# Minibinder variants against Protein TAPETUM DETERMINANT 1-like

The target was Protein TAPETUM DETERMINANT 1-like from commelinids, possibly a single domain of it.

Target sequence: MAATLNIFLAILLLSITNGAYGESGGVSYIHVSQARTGRSVEGQPEYEVTVSNKYFCAQSNVLVNCFGLNSVKPVDPRVIKPVDAKRCSINEGKPIPALSQVKFTYAWKTPQDFPVVSALEFC

Starting binder: SLDEQVDRAYRKQARKIKKMSPAQRRERLDYLEEHPNPPKPDDSEEERFIRELSNKLRKRRIALLRALLAQ

Here is the predicted structure of the unmutated complex.
Amino acid sequence: MAATLNIFLAILLLSITNGAYGESGGVSYIHVSQARTGRSVEGQPEYEVTVSNKYFCAQSNVLVNCFGLNSVKPVDPRVIKPVDAKRCSINEGKPIPALSQVKFTYAWKTPQDFPVVSALEFC
Amino acid sequence: SLDEQVDRAYRKQARKIKKMSPAQRRERLDYLEEHPNPPKPDDSEEERFIRELSNKLRKRRIALLRALLAQ
Repeated sequence: MAATLNIFLAILLLSITNGAYGESGGVSYIHVSQARTGRSVEGQPEYEVTVSNKYFCAQSNVLVNCFGLNSVKPVDPRVIKPVDAKRCSINEGKPIPALSQVKFTYAWKTPQDFPVVSALEFC
Repeated sequence: SLDEQVDRAYRKQARKIKKMSPAQRRERLDYLEEHPNPPKPDDSEEERFIRELSNKLRKRRIALLRALLAQ
């Protein structure tokens, strides 16, 4: 029984891995952009990050890579917050409505990337 | 057409709703009722279409969730 279930899980994981760029939820419809605000904090440039849901349904449980989220200024934990060493939750996992977005600012010596790693359709 | 896209999306979402527990359905209904997606004046044509699609689907899903929760 357990060996059979593990085989099915492994096949499922291989399918997810092989199609990860568009098969599991609406990750391709979550867009992240950022721009300098023009302000500095403790001598570090400030950036505004916009996380947008471009889909016609809400999306929840959005996770991005953030690697602890480096910032010399406080970042609003309701919008982005580390959940482990690599990943941050967006919007506390709450749904981002269709064609809606959430924004946060951070200040750091260099801009960071926030690749979207998961999202769930909340239709 | 818009109606055809609404029908296709609704059929897919109805299957998912029918697999939900009553607690999941209640949560979804509460969310949908609390989050209308009204037109915005600065929408592009594409955004207006997507918002209209979203709203038509919202109405149909609310009706389905109410019917299933009443069982």

All structures and binding effects here were predicted rather than measured, and may be mistaken.

## Glutamate 34 to alanine

With glutamate 34 changed to alanine, the binder's predicted affinity stayed about where it was. Neither side chain at this position in the second helix made a lasting contact with the target, although the binder settled a little differently. The starting design remained the reference.

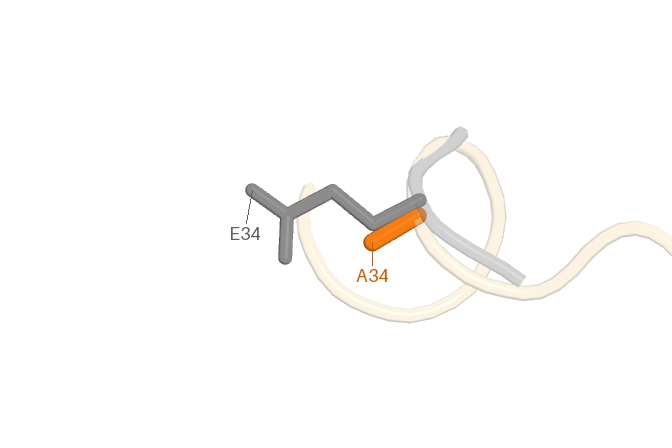
Glutamate 34 to alanine, with the old side chain gray, the new one orange and no target residue (blue in the close-ups) near enough to draw. Throughout, dashed lines are the polar contacts of just the one model drawn; the text counts only contacts that most of the models share.

## Tyrosine 31 to tryptophan

Changing tyrosine 31 to tryptophan made the binder bind better in the prediction. From the second helix, the tyrosine had rested against the target's Ala58, Pro95 and Phe122. Tryptophan kept those contacts and also reached Pro97 as the binder repositioned. Proline rings stack well against aromatic faces, and the broader indole probably covered this nonpolar patch more fully. This variant became the reference.

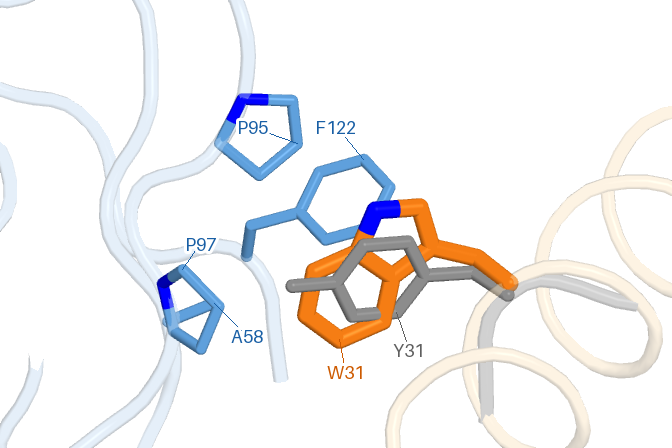
Tyrosine 31 to tryptophan, with the target's Ala58, Pro95, Pro97 and Phe122.

## Glutamine 13 to phenylalanine and arginine 28 to methionine

On changing glutamine 13 to phenylalanine and arginine 28 to methionine, predicted binding went down sharply. In the first helix, Phe13 touched the target's Cys123 as glutamine had. In the second, Arg28 had lain against the target's Phe122 and Cys123 and hydrogen-bonded to the Cys123 backbone, whereas methionine kept only Phe122.

The binder moved, picking up contacts elsewhere while its Trp31 left the target's Ala58. Losing the arginine's reach and polar tip may have mattered, but neither edit was tested alone.

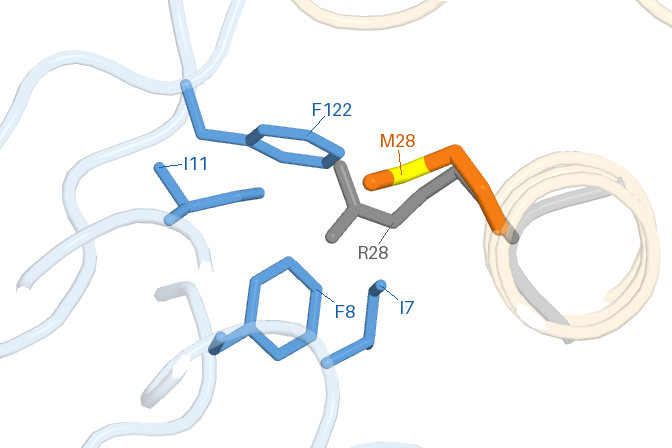
Arginine 28 to methionine, with the target's Ile7, Phe8, Ile11 and Phe122.

## Leucine 57 to alanine

Predicted affinity after the edit of leucine 57 to alanine stood below that of the reference. The leucine, in the third helix, had pressed against the target's Phe56, a ring that alanine only grazed. The binder adjusted and brought its Val6 onto that ring, but this apparently did not replace the leucine's hydrophobic cover.

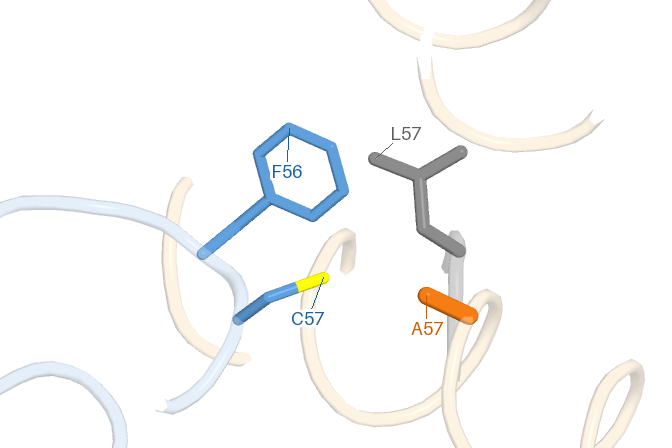
Leucine 57 to alanine, with the target's Phe56 and Cys57.

## Asparagine 37 to isoleucine

With asparagine 37 changed to isoleucine, the binder's computed affinity fell. This loop asparagine had hydrogen-bonded to the backbone of the target's Ala98. Isoleucine, whose side chain cannot form such a bond, found no stable contact, and the binding geometry changed. A polar group seemed better suited to this stretch of target backbone.

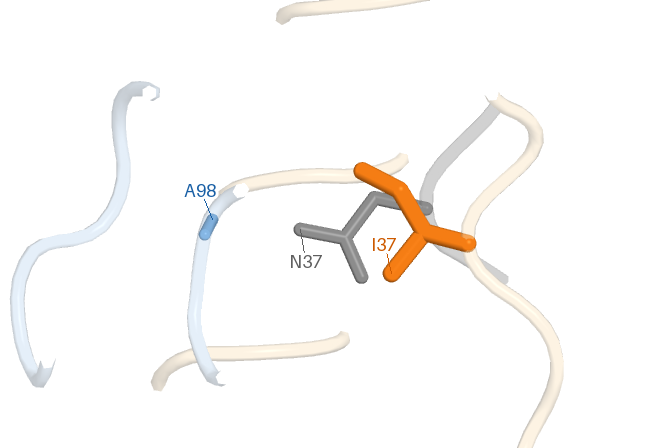
Asparagine 37 to isoleucine, with the target's Ala98.

## Glutamate 34 to alanine and arginine 61 to leucine

Changing glutamate 34 to alanine and arginine 61 to leucine gave a binder predicted to bind better. Position 34 still stayed clear of the target, while Leu61 in the third helix took over the arginine's contact with the target's Cys123. As the binder resettled, its Lys12 formed a salt bridge and its Gln13 a hydrogen bond with the target's Glu121, and its Arg28 lost the bond to the Cys123 backbone.

The alanine alone had made no difference earlier, so the leucine was the likelier cause, perhaps because a compact nonpolar side chain suits cysteine better than a long charged one. Both edits were carried into the new reference.

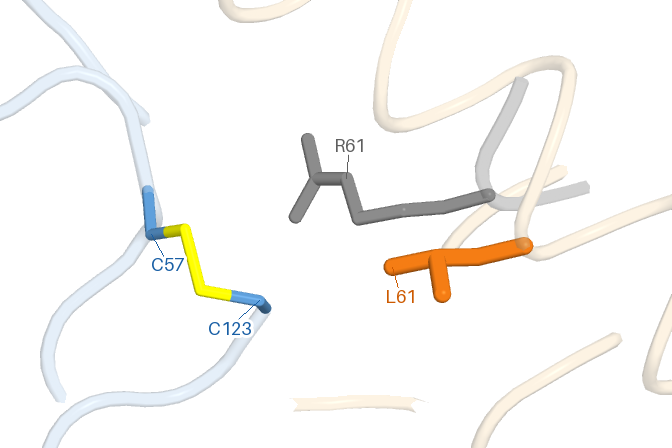
Arginine 61 to leucine, with the target's Cys57 and Cys123.

## Lysine 56 to arginine

When lysine 56 became arginine, predicted binding stayed put. The edit preserved a positive charge in the binder's third helix, at a position where neither residue engaged the target. It was not kept.

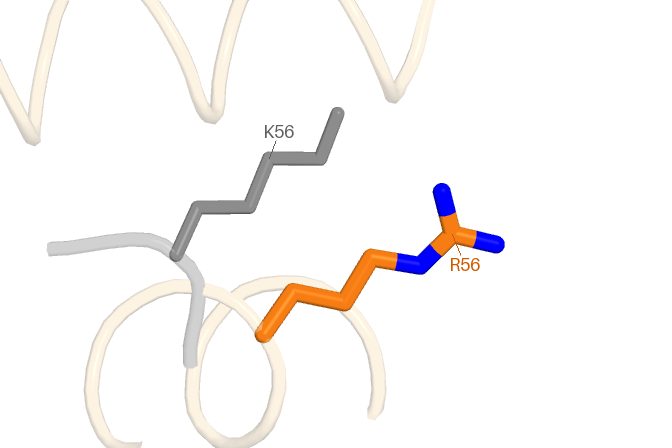
Lysine 56 to arginine, with no target residue near enough to draw.

## Arginine 28 to methionine and tryptophan 31 to methionine

After arginine 28 and tryptophan 31 were both changed to methionine, predicted affinity stood far below that of the reference. The arginine had touched the target's Phe122 and Cys123, and the tryptophan had covered its Ala58, Pro95, Pro97 and Phe122. The variant could not be placed reliably, so its contacts were unknown. Flexible methionines plausibly made poor substitutes for a flat ring and a long charged chain, though the loss could not be divided between them.

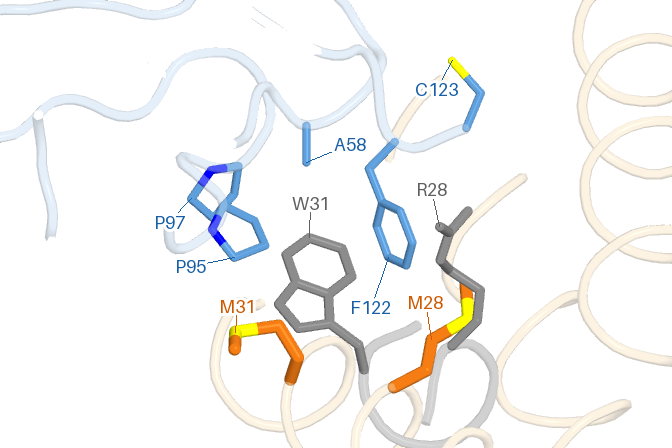
Tryptophan 31 and arginine 28 to methionine, with the target's Ala58, Pro95, Pro97, Phe122 and Cys123.

## Lysine 16 to methionine and glutamate 46 to arginine

With lysine 16 changed to methionine and glutamate 46 to arginine, modelled affinity held roughly steady. Lys16, in the first helix, had formed a salt bridge with the target's Glu121 in the starting design but now only brushed it. Methionine brushed the target's Tyr21 instead, and position 46 stayed out of contact despite its reversed charge. The binder's Gln13 lost its hydrogen bond to Glu121, suggesting that this bond was dispensable. Neither edit was kept.

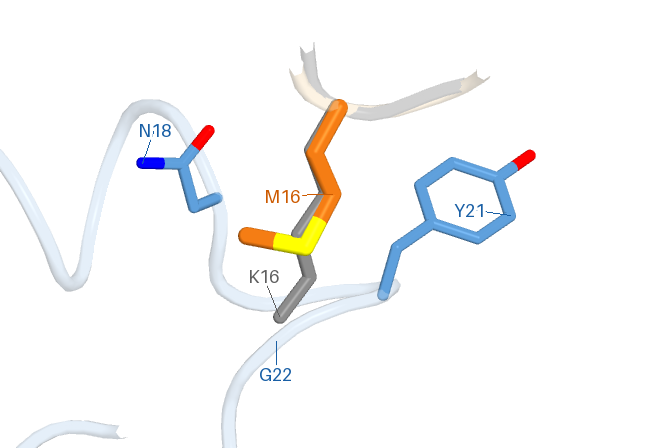
Lysine 16 to methionine, with the target's Asn18, Tyr21 and Gly22.

## Lysine 18 to arginine

Changing lysine 18 to arginine left the binder predicted to bind much as before. This first-helix position had no persistent partner on the target with either basic side chain, and the reference kept its lysine.

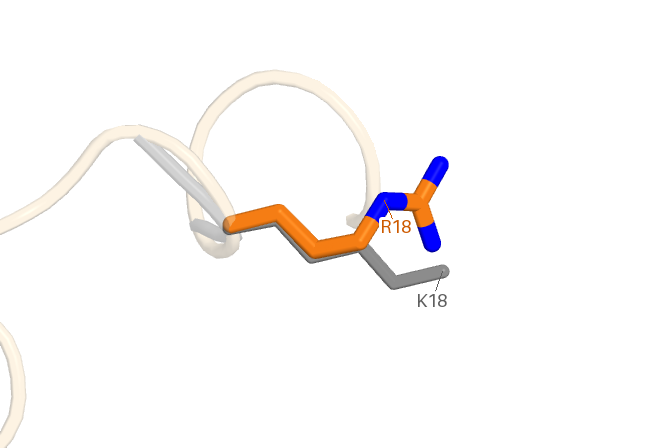
Lysine 18 to arginine, with no target residue near enough to draw.

## Tryptophan 31 to phenylalanine

On changing tryptophan 31 to phenylalanine, computed binding stayed about the same. The smaller ring met the same target residues, Ala58, Pro95, Pro97 and Phe122, and a change in the binder's seating brought its His35 against Pro97.

Ring size alone therefore seemed not to explain tryptophan's earlier advantage over tyrosine. Both tryptophan and phenylalanine reached Pro97, which tyrosine had missed, albeit in the starting background. The reference retained tryptophan.

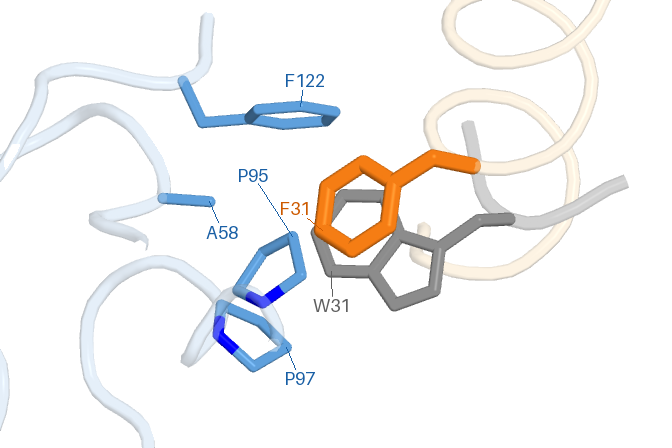
Tryptophan 31 to phenylalanine, with the target's Ala58, Pro95, Pro97 and Phe122.

## Leucine 53 to glutamate and serine 54 to proline

Predicted affinity after changing leucine 53 to glutamate and serine 54 to proline lay far below that of the reference. Both third-helix residues had touched the target's Phe56, and the serine had also hydrogen-bonded to its backbone. Glu53 lost contact, while Pro54 met the target's Phe56 and Ala98 without the hydrogen bond. The binder's Glu47 also came away from the target's Leu99.

A charge is a poor partner for a phenyl face, and proline tends to distort helices, so either edit could have been responsible.

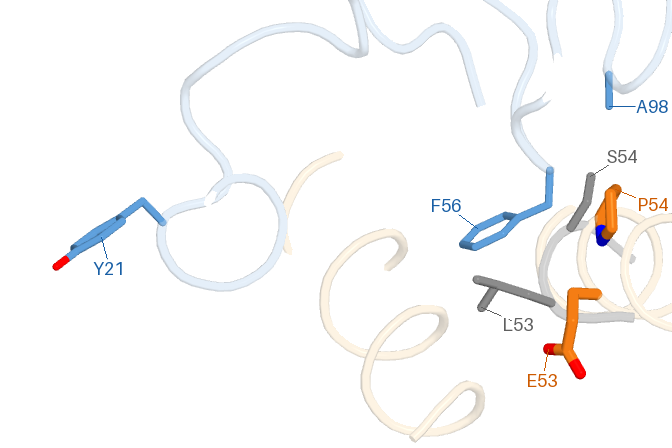
Serine 54 to proline and leucine 53 to glutamate, with the target's Tyr21, Phe56 and Ala98.

## Asparagine 37 to glutamine

With asparagine 37 changed to glutamine, expected affinity remained about level. In this reference the binder's asparagine only skimmed the target's Ala98, and the longer glutamine skimmed both Pro97 and Ala98. Together with the isoleucine result, this suggested that the loop tolerated a polar amide even without a firm hydrogen bond. The edit was not adopted.

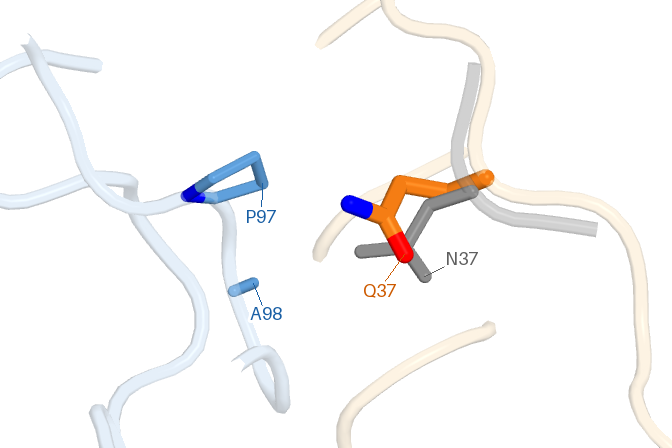
Asparagine 37 to glutamine, with the target's Pro97 and Ala98.

## Lysine 19 to alanine and histidine 35 to asparagine

Changing lysine 19 to alanine and histidine 35 to asparagine made no clear difference to how well the binder was predicted to bind. Position 19, in the first helix, was out of contact before and after. At loop position 35, both side chains only lightly touched the target's Pro97, so there was probably little to lose. The reference was unchanged.

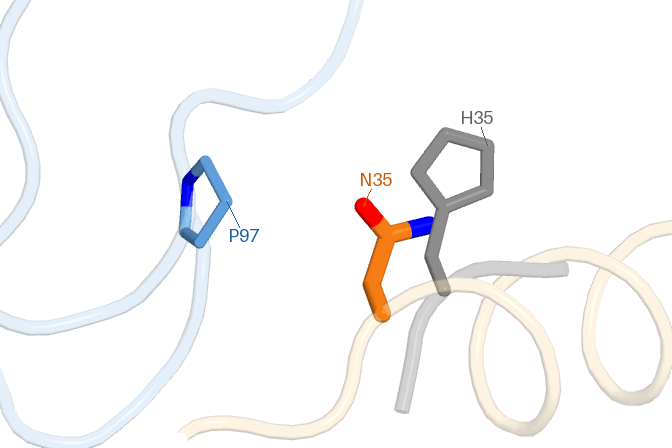
Histidine 35 to asparagine, with the target's Pro97.

## Leucine 32 to tyrosine

When leucine 32 became tyrosine, predicted binding went down. The leucine, in the second helix, had only just reached the target's Cys123. Tyrosine lay against that residue and hydrogen-bonded to its backbone, and the binder's Arg28 regained its own bond there. These added contacts did not explain the decline, a reminder that extra hydrogen bonds need not improve a design.

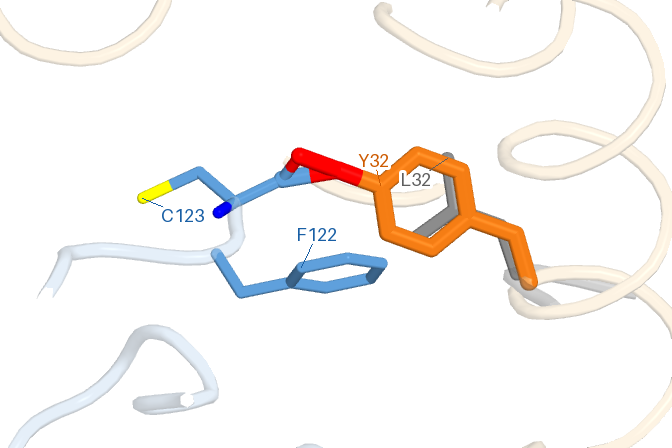
Leucine 32 to tyrosine, with the target's Phe122 and Cys123.

## Tryptophan 31 to threonine and leucine 32 to methionine

After tryptophan 31 was changed to threonine and leucine 32 to methionine, modelled affinity stood far below that of the reference. Thr31 kept the target's Pro95 and Phe122 but lost Ala58 and Pro97, while Met32 made fuller contact than leucine had, meeting Phe122 and Cys123.

The binder rearranged, gaining contacts along the target's loop from Pro95 to Ala98. However, its Lys12 and Gln13 let go of the target's Glu121, and its Leu53 left Phe56. Removal of the aromatic ring was a plausible cause, though the methionine may have contributed.

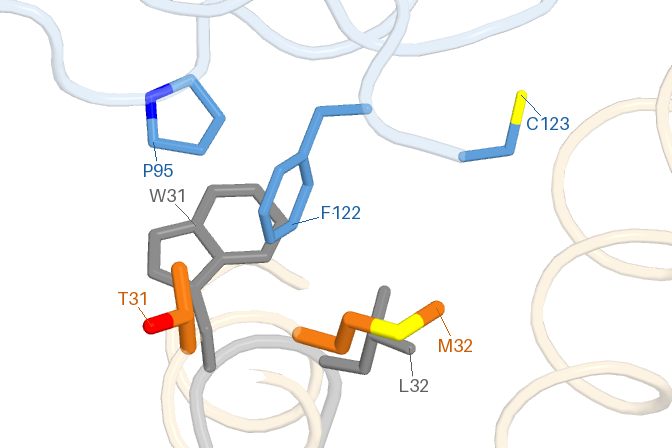
Tryptophan 31 to threonine and leucine 32 to methionine, with the target's Pro95, Phe122 and Cys123.

## Leucine 53 to isoleucine

With leucine 53 changed to isoleucine, the binder's predicted affinity stayed near its previous level. Isoleucine maintained the contact with the target's Phe56, suggesting that nonpolar bulk mattered more here than the exact branching. Leucine stayed in the reference.

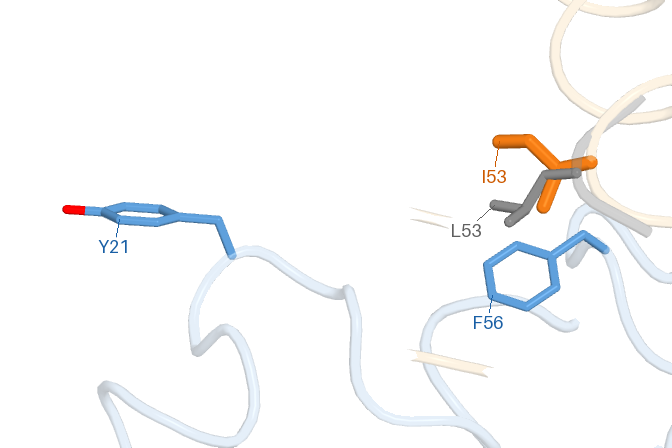
Leucine 53 to isoleucine, with the target's Tyr21 and Phe56.

## Phenylalanine 49 to aspartate and serine 54 to leucine

Changing phenylalanine 49 to aspartate and serine 54 to leucine made the binder bind far worse in the prediction, and no trustworthy bound arrangement emerged. Phe49 had made no regular target contact, whereas Ser54 had sat against the target's Phe56 and bonded to its backbone. Leucine lacks the hydroxyl and may have been too bulky, while aspartate could have destabilized the binder's third helix. The effects could not be separated.

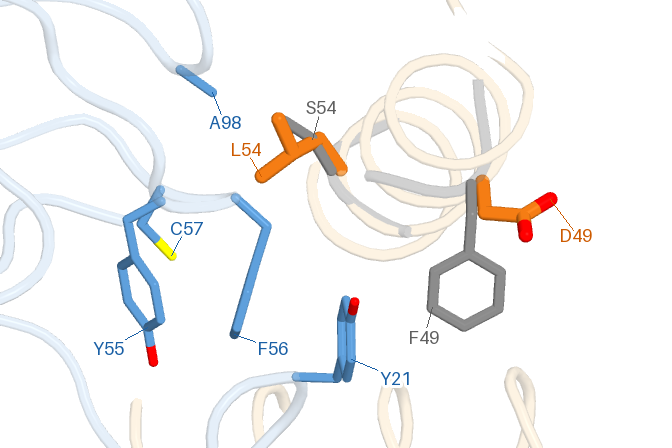
Serine 54 to leucine and phenylalanine 49 to aspartate, with the target's Tyr21, Tyr55, Phe56, Cys57 and Ala98.

## The best design

The best design carried tyrosine 31 to tryptophan, glutamate 34 to alanine and arginine 61 to leucine. It was predicted to bind far better than the starting binder, with a confidently modelled interface.

Final binder: SLDEQVDRAYRKQARKIKKMSPAQRRERLDWLEAHPNPPKPDDSEEERFIRELSNKLRKRLIALLRALLAQ

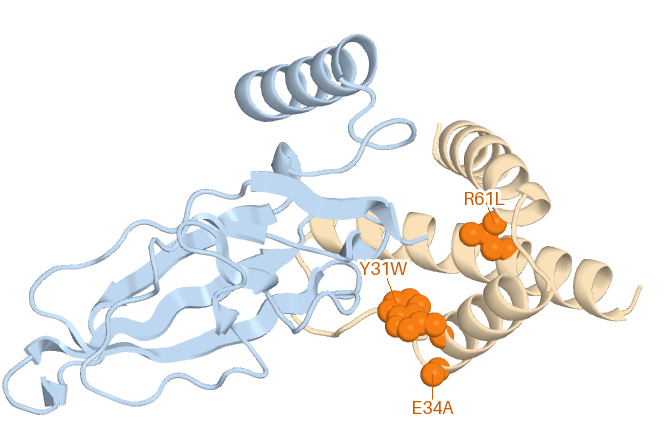
The final complex, with the target pale blue, the binder pale orange and the side chains that differ from the start as orange spheres.

## What the target wanted from a binder

The predictions favored nonpolar cover for the target's Phe56, supplied by the binder's Ala9, Ile50, Leu53 and Leu57. Isoleucine served equally at 53, but alanine fell short at 57. The small, hydrogen-bonding Ser54 appeared worth preserving, although it was only replaced alongside other edits. Nearby, the binder's Glu47, Ile50 and Arg51 rested on the target's Leu99.

For the target's patch of Ala58, Pro95, Pro97 and Phe122, the predictions favored tryptophan or phenylalanine at binder position 31. Around the target's Phe122 and Cys123, they supported leucine at binder position 61 and, less certainly, arginine at 28. The binder's Lys12 and Gln13 offered polar partners to the target's Glu121, and an amide suited its loop position 37.

Binder edits to avoid on this evidence were alanine at 57, isoleucine at 37 and tyrosine at 32. Paired edits that removed Arg28, Ser54 or the ring at 31 all brought large predicted losses, while the substitutions tried away from the interface mostly changed little.